# Substitutions in a minibinder against a DUF6306 protein

Our target was a bacterial DUF6306 domain-containing protein: MEPALEEILNLLLESERAGVIALDSLVAQVENGELKHLLTTSREDEGTAVRELEDLIRSAGGIASQRIGPFAAKVAGAGALSQQLNLLIHGEEWVARKVEEALALATASGPIRDYLQKMARRHRFEVEWGRAELIRLMNTLQSAN

We started from this 79-residue minibinder: MLDVFEVLSFYGHDPEDLERAFLEIAKELGLSPSEQERWLEKMEDYFFQIPIDPRLAKMSPEEFMRFLFDKLKDEVERR

Co-folded model of the target and the binder:
């Protein structure tokens, strides 16, 4: 496996592990409803992505990192729920850019490229619904006041 | 980009103060708009990869931004 590609795949793996932890914390803070369902689904998808990235790296002869990225602690430290969700969305946008960098390295057809394209679509969807839910949450807080 | 300054404001700084500090240093260094974007990308990469450091919250916006430029100059200049 090319070292630059292995490095960025492991960065993505570490970021997805951190995402699972961040989403788990956010799920615990949200009352039952559409937002909690969306966060729970995203947590499940990121947990699946951790296993898929590990298998992908190992199958290509790489060494899967055992580290967890620092993002979860930053989300937890961002303040109120809306601020935590906002930082999560910025993190998803950052991950989306890293996936594009990985795609630029994975030029040959194959399982790595196919997976990265799937990952890119998932993160775009999560950014879109995250932005919409942040707006809805802010409107709800204004209505309660 | 204003979005990067929102992220960097995690340490308690006002995003507008961070942007002002960034632009002052960028002018001092003669950075083009594309060079500025490259620096902001590296600052964002740093934020998402480095653990929380409480010492950064004690800096002024100018001190914080100077720290980031100094910390990252080898990575940006290694082209």
């Amino acid at each position: 496996m090319e070292p630059a590609l292995e490095e960025i795949l492991n960065l993505l793996l570490e970021s997805e592990r951190a995402g699972v932890i961040a989403l788990d914390s956010l799920v615990a803070q949200v009352e039952n409803g559409e937002l909690k369902h969306l966060l729970t689904t995203s947590r499940e998808d990121e947990g699946t992505a951790v296993r898929e990235l590990e298998d992908l790296i190992r199958s290509a002869g790489g060494i899967a990192s055992q580290r967890i990225g620092p993002f979860a602690a930053k989300v937890a430290g961002a303040g109120a729920l809306s601020q935590q969700l906002n930082l999560l969305i910025h993190g998803e946008e950052w991950v989306a850019r890293k996936v594009e960098e990985a795609l630029a390295l994975a030029t040959a057809s194959g399982p790595i490229r196919d997976y990265l394209q799937k990952m890119a679509r998932r993160h775009r969807f999560e950014v879109e619904w995250g932005r919409a839910e942040l707006i809805r949450l802010m409107n709800t807080l204004q209505s309660a006041n | 980009m204003l979005d990067v300054f929102e992220v960097l404001s995690f340490y308690g700084h006002d995003p507008e103060d961070l942007e002002r500090a960034f632009l002052e240093i960028a002018k001092e260094l003669g950075l083009s708009p594309s060079e500025q974007e490259r620096w902001l990308e590296k600052m964002e990469d740093y934020f998402f990869q480095i653990p929380i450091d409480p010492r950064l919250a004690k800096m002024s916006p100018e001190e914080f931004m100077r720290f980031l430029f100094d910390k990252l100059k080898d990575e940006v200049e290694r082209r």

All the structures and binding effects here were computed, and none was measured.

## I50→S

On the matter of the binder's I50→S, predicted binding improved greatly. This loop residue already hydrogen-bonded through its backbone to the target's K74. Serine kept that bond and added one from its side chain, so a small polar group probably suited the lysine better than a hydrocarbon did. This variant became the reference, our best design so far and the base for the next step.

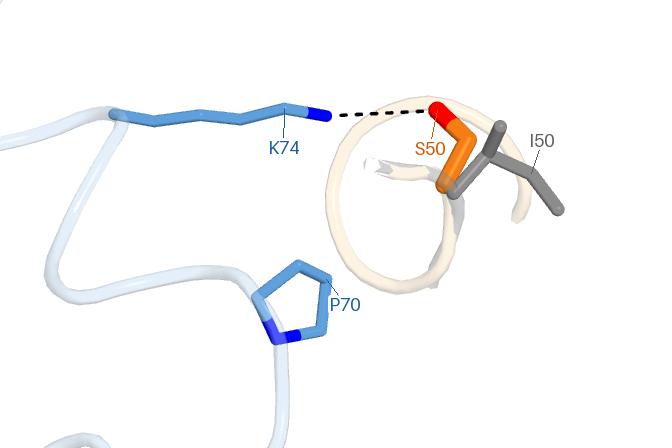
I50→S, with the old side chain in gray, the new one in orange, and target residues P70 and K74 in blue. These views use one predicted model apiece and draw its polar contacts as dashes; some don't hold up in repeat predictions, and the text doesn't count them.

## S50→A

Seemingly, the S50→A variant's predicted affinity was lower than the reference's. Alanine retained the backbone bond to the target's K74 but had no hydroxyl to offer, which suggested that smallness alone wasn't enough. Serine stayed.

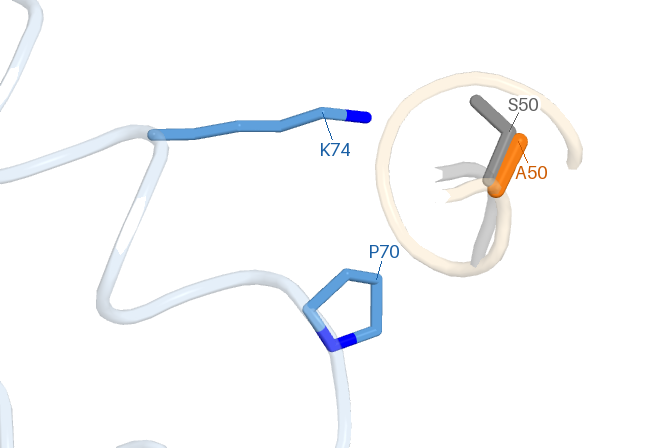
S50→A beside target residues P70 and K74.

## S50→T

If tested, S50→T was expected to come out about level with the reference. Threonine showed only the backbone bond to the target's K74, so serine's side-chain bond couldn't be the whole story. Perhaps a small, hydroxyl-bearing residue suited this loop more generally. We kept serine.

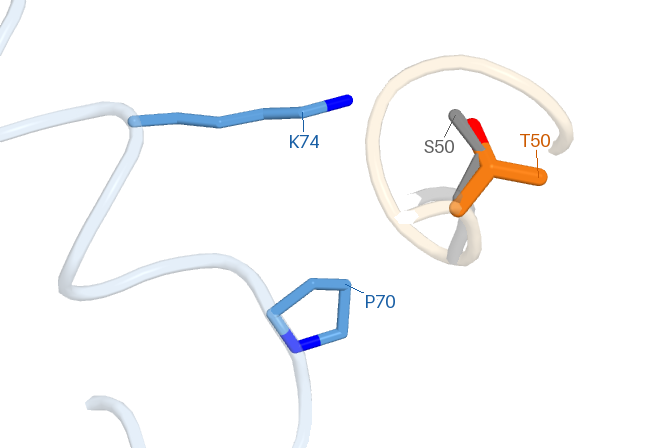
S50→T beside target residues P70 and K74.

## I52→V

With I52→V, modelled binding improved. In the same binder loop, valine rested against the target's A73 and K74 just as the larger isoleucine had, so the contacts didn't explain the gain. V52 joined S50 in the reference.

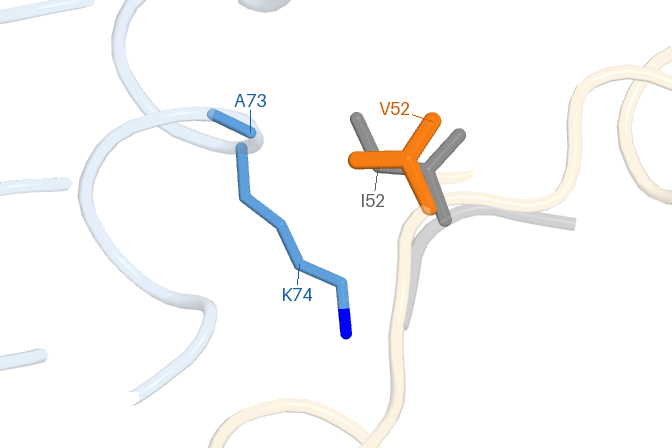
I52→V with target residues A73 and K74.

## F10→L

The F10→L variant's computed affinity appeared far lower than the reference's. From the binder's first helix, phenylalanine had spanned the target's A78, Q83, N86 and L87. Leucine reached only L87, presumably lacking the ring's breadth. The target's K74 also gained a hydrogen bond from the binder's Y11 and lost the one from the S50 side chain. We kept F10.

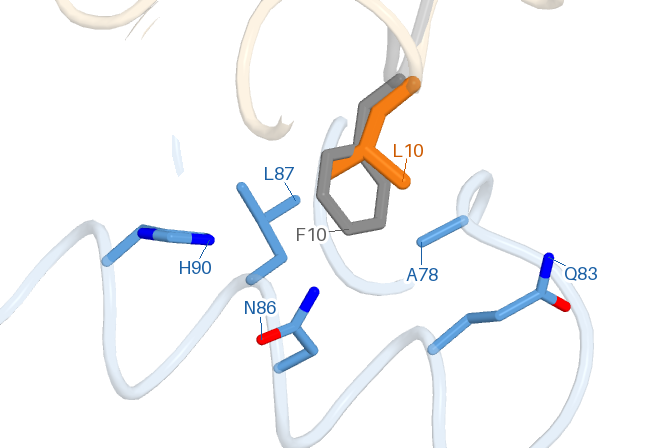
F10→L among target residues A78, Q83, N86, L87 and H90.

## F10→V

Put to the test, F10→V was expected to fall far behind the reference. Valine likewise touched only the target's L87, and the binder's E6 stopped leaning on the target's H90. Hydrophobic character without reach seemed insufficient here, and phenylalanine stayed.

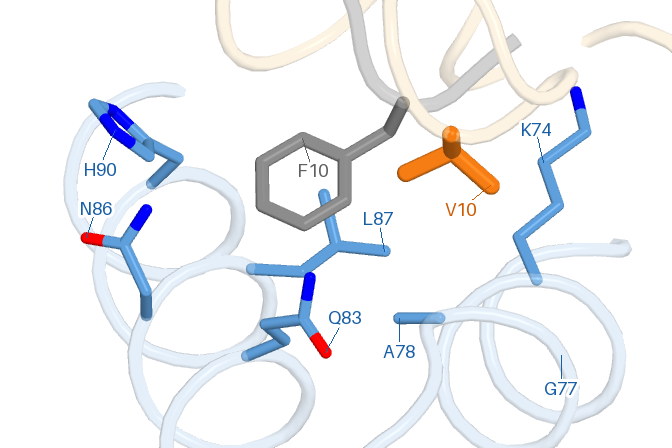
F10→V with target residues including A78, Q83, N86 and L87.

## E6→N

As for E6→N, predicted binding suffered badly. Glutamate, on the binder's first helix, had hydrogen-bonded to the target's N86 and H90 and lain against that histidine. Asparagine made no lasting contact, probably because it was too short to bridge the gap. The reference stood.

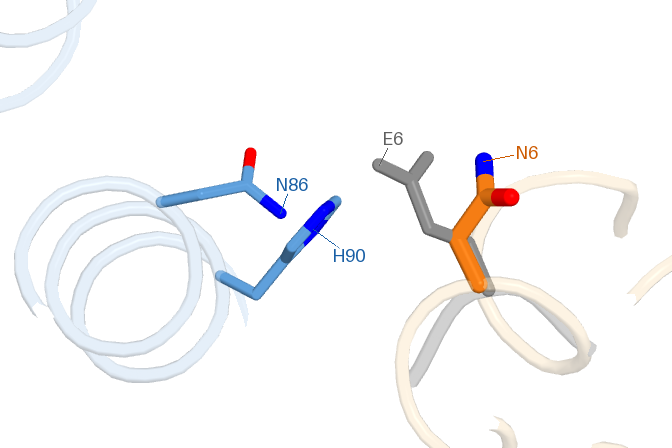
E6→N near target residues N86 and H90.

## E6→W

The E6→W variant's modelled affinity seemed about the same as the reference's. Tryptophan gave up the hydrogen bonds but lay across the target's N86, L87 and H90. Broad packing could apparently stand in for polar bonds, provided the side chain reached the target. We carried on with E6.

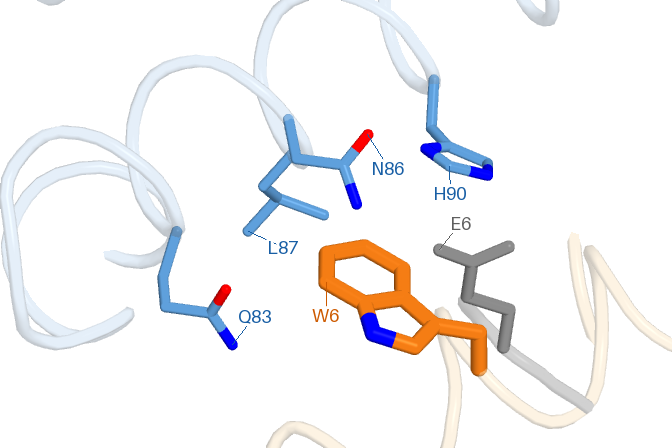
E6→W with target residues Q83, N86, L87 and H90.

## V7→L, F48→M and R79→K

If tested together, V7→L, F48→M and R79→K were predicted to trail the reference. Binder position 7 still touched the target's H90, and position 79 had no stable contact either way. On the binder's third helix, F48 had covered the target's F71, H90, G91 and W94, whereas methionine kept only F71 and W94. The lost ring was a plausible cause, though this step didn't isolate it. We kept none of the three.

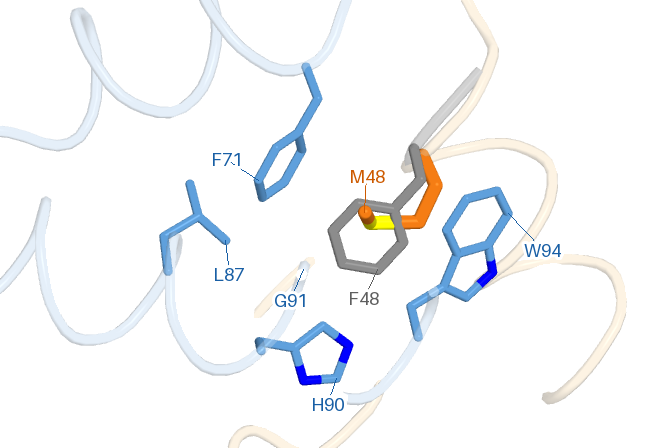
F48→M among target residues F71, L87, H90, G91 and W94.

## F47→L

On the matter of F47→L, computed binding suffered greatly. At this third-helix position, leucine preserved both the backbone bond and the packing with the target's K74, but lost the target's L87. The binder's E6 also lost its bond to the target's N86. The ring probably bridged a span that leucine couldn't, and F47 remained.

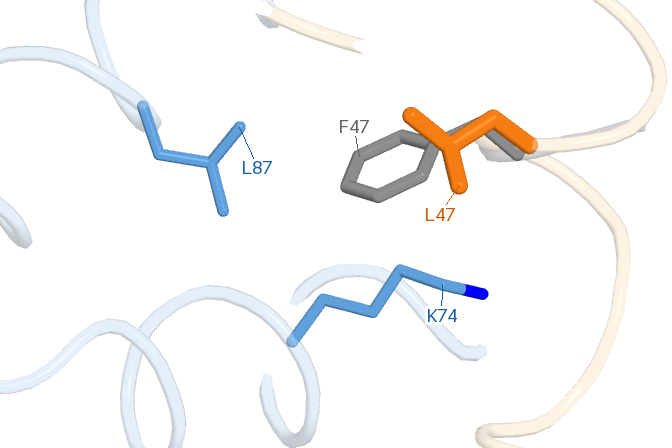
F47→L with target residues K74 and L87.

## E6→D, E44→Y and Q49→S

With E6→D, E44→Y and Q49→S, predicted affinity looked far lower than the reference's. The shorter aspartate only grazed the target's N86 and H90. On the third helix, tyrosine traded a salt bridge with the target's R97 for hydrogen bonds to its H90. Serine gave up glutamine's hold on the target's L11 and W94, merely brushing P70. Any of these could have contributed, and all were dropped.

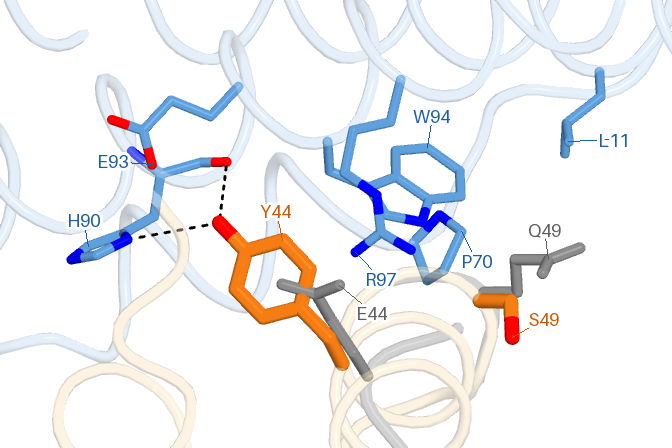
E44→Y and Q49→S with target residues L11, P70, H90, E93, W94 and R97.

## F10→W, E41→M and F48→N

In a test, F10→W, E41→M and F48→N together were expected to finish far behind the reference. Tryptophan bonded to the backbone of the target's K74 and kept A78, but left Q83, N86 and L87. Methionine removed a negative charge near the target's E101 without making steady contact. Asparagine put a polar amide against the target's aromatic F71 and W94 and lost H90 and G91. We couldn't apportion the blame, and the reference stood.

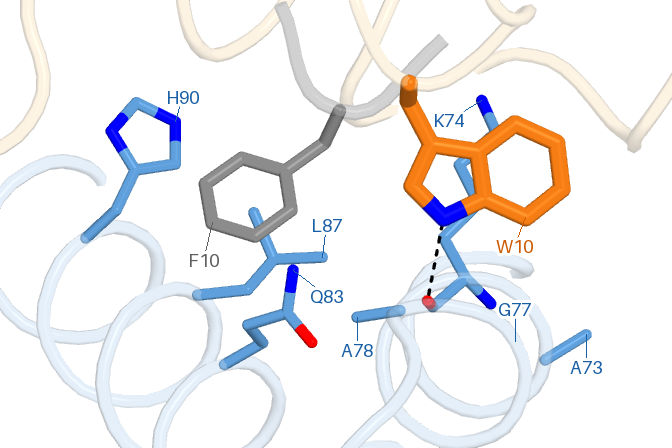
F10→W with target residues including K74, G77, A78, Q83 and L87.

## S34→A, E37→R and S50→Q

When it came to S34→A, E37→R and S50→Q, modelled binding suffered heavily. Binder positions 34 and 37, on the third helix, had no persistent target contact before or after. Glutamine kept the backbone bond to the target's K74 but lost the side-chain bond. That fitted a preference for something small at position 50, without proving it. Nothing was carried forward.

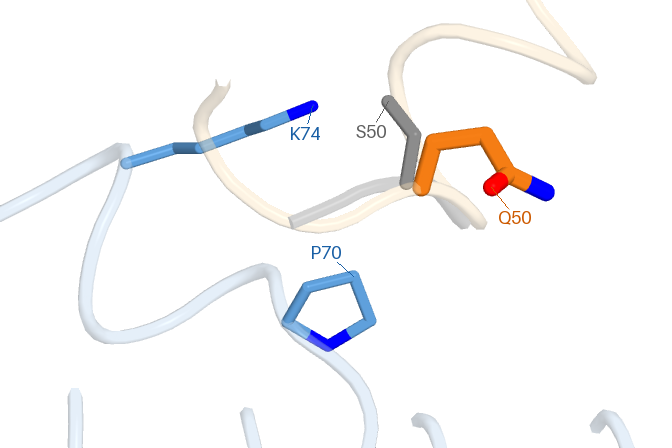
S50→Q beside target residues P70 and K74.

## F48→T

Seemingly, the F48→T variant's computed affinity was far lower than the reference's. Its position on the target couldn't be predicted reliably, so we had no new contacts to read. Small, polar threonine was presumably a poor replacement for a ring lying against the target's F71, H90, G91 and W94. We kept F48.

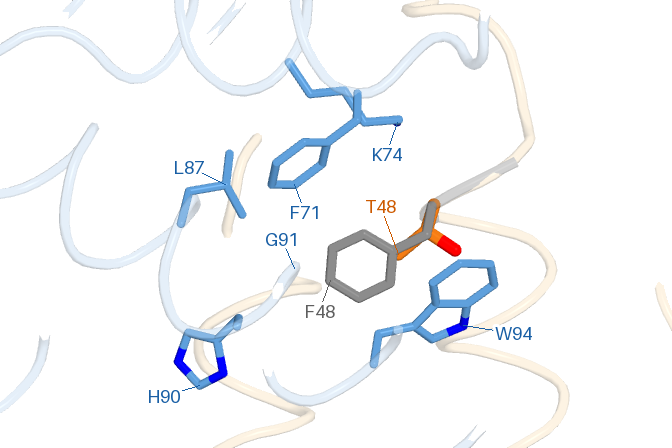
F48→T with target residues including F71, H90, G91 and W94.

## L2→S, S34→A and P54→E

If tested, L2→S, S34→A and P54→E together were expected to come out ahead of the reference. They sat in the binder's opening loop, third helix and fourth helix, and none steadily touched the target before or after. The contacts therefore offered no explanation, and no single substitution could take the credit. All three entered the reference.

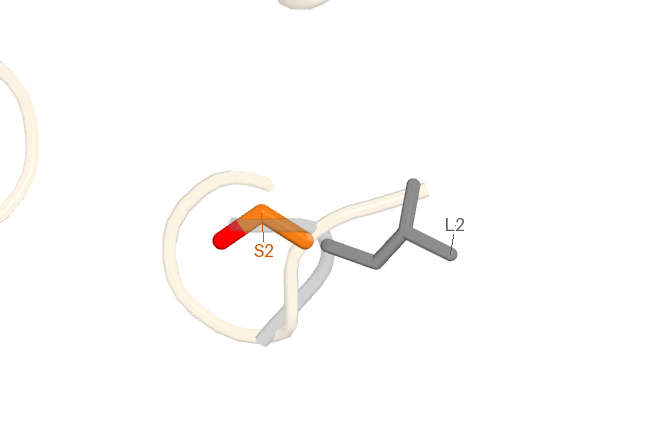
L2→S, with no target residue near enough to be drawn.

## F48→V

As for F48→V, predicted binding suffered greatly. Valine still met the target's F71 and W94 but missed H90 and G91, as methionine and asparagine had. This time the substitution stood alone, strengthening the inference that the site needed a broad side chain. Phenylalanine stayed.

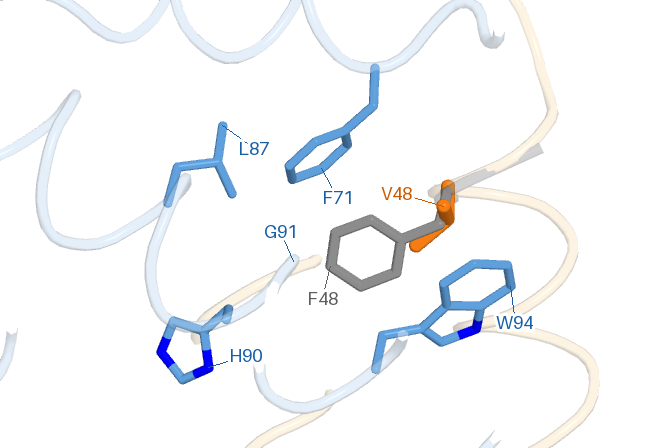
F48→V among target residues F71, L87, H90, G91 and W94.

## D3→A

The D3→A variant's modelled affinity appeared about the same as the reference's. Aspartate, on the binder's first helix, had sat near the target's similarly charged E93, while alanine just skimmed the target's H90. Any repulsion there apparently cost little, and D3 was retained.

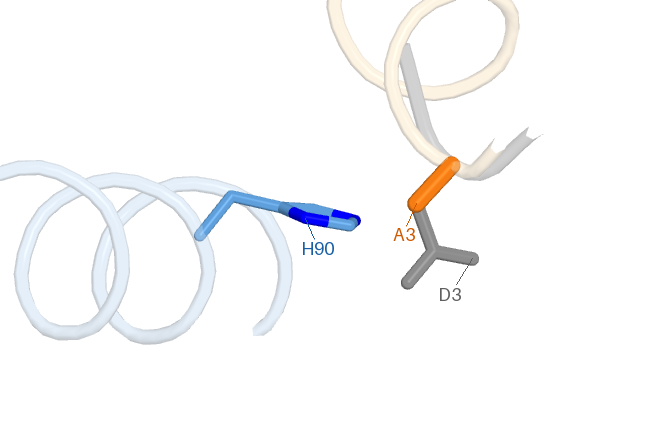
D3→A near target residue H90.

## F47→W

Put to the test, F47→W was predicted to land behind the reference. Tryptophan kept phenylalanine's contacts with the target's K74 and L87, but the binder's E6 lost its bond to the target's N86, and its F10 shifted off the target's Q83. The larger ring may have disturbed its neighbours, though it cost less than leucine had. We kept F47.

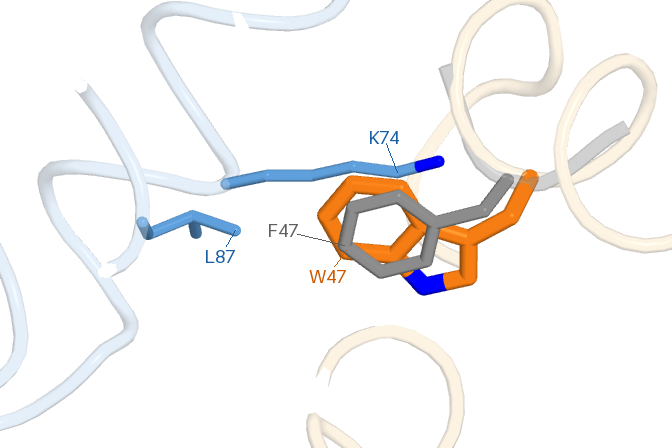
F47→W with target residues K74 and L87.

## L2→S, S34→A, I50→S, I52→V and P54→E together

Our best design carried these five substitutions. Its interface was modelled with confidence, and it was predicted to bind far better than the starting design.

Here was its sequence: MSDVFEVLSFYGHDPEDLERAFLEIAKELGLSPAEQERWLEKMEDYFFQSPVDERLAKMSPEEFMRFLFDKLKDEVERR

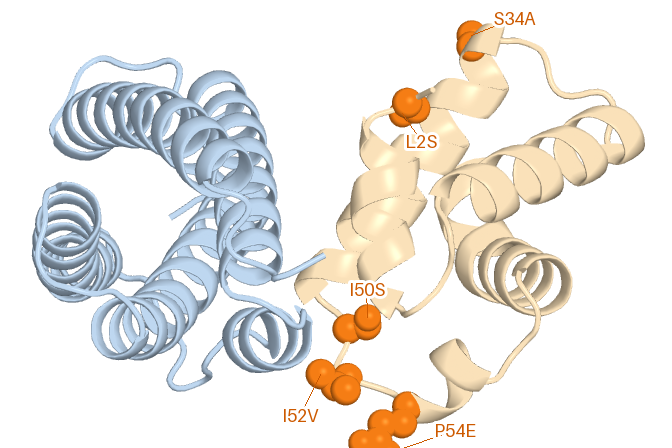
The whole complex, with the target in pale blue, the binder in pale orange, and the side chains changed from the start as orange spheres.

So what did this target want? The predictions favored phenylalanine at binder positions 10, 47 and 48. F10 covered the target's A78, Q83, N86 and L87, F47 bridged its K74 and L87, and F48 lay against its F71, H90, G91 and W94. Beside the target's K74, they favored a small hydroxyl-bearing residue at binder position 50, and valine over isoleucine at 52. Position 6 seemed to need reach toward the target's N86 and H90, from either glutamate or tryptophan.

The binder's E44 and D45 paired with the target's R97 and K98, and its Q49 rested on the target's L11 and W94, although none was changed alone. Removing the charge at the binder's D3 brought no predicted gain. What the predictions warned against was shrinking any of the three rings, enlarging the one at 47, shortening residue 6, or putting a bulky or purely hydrocarbon side chain at 50.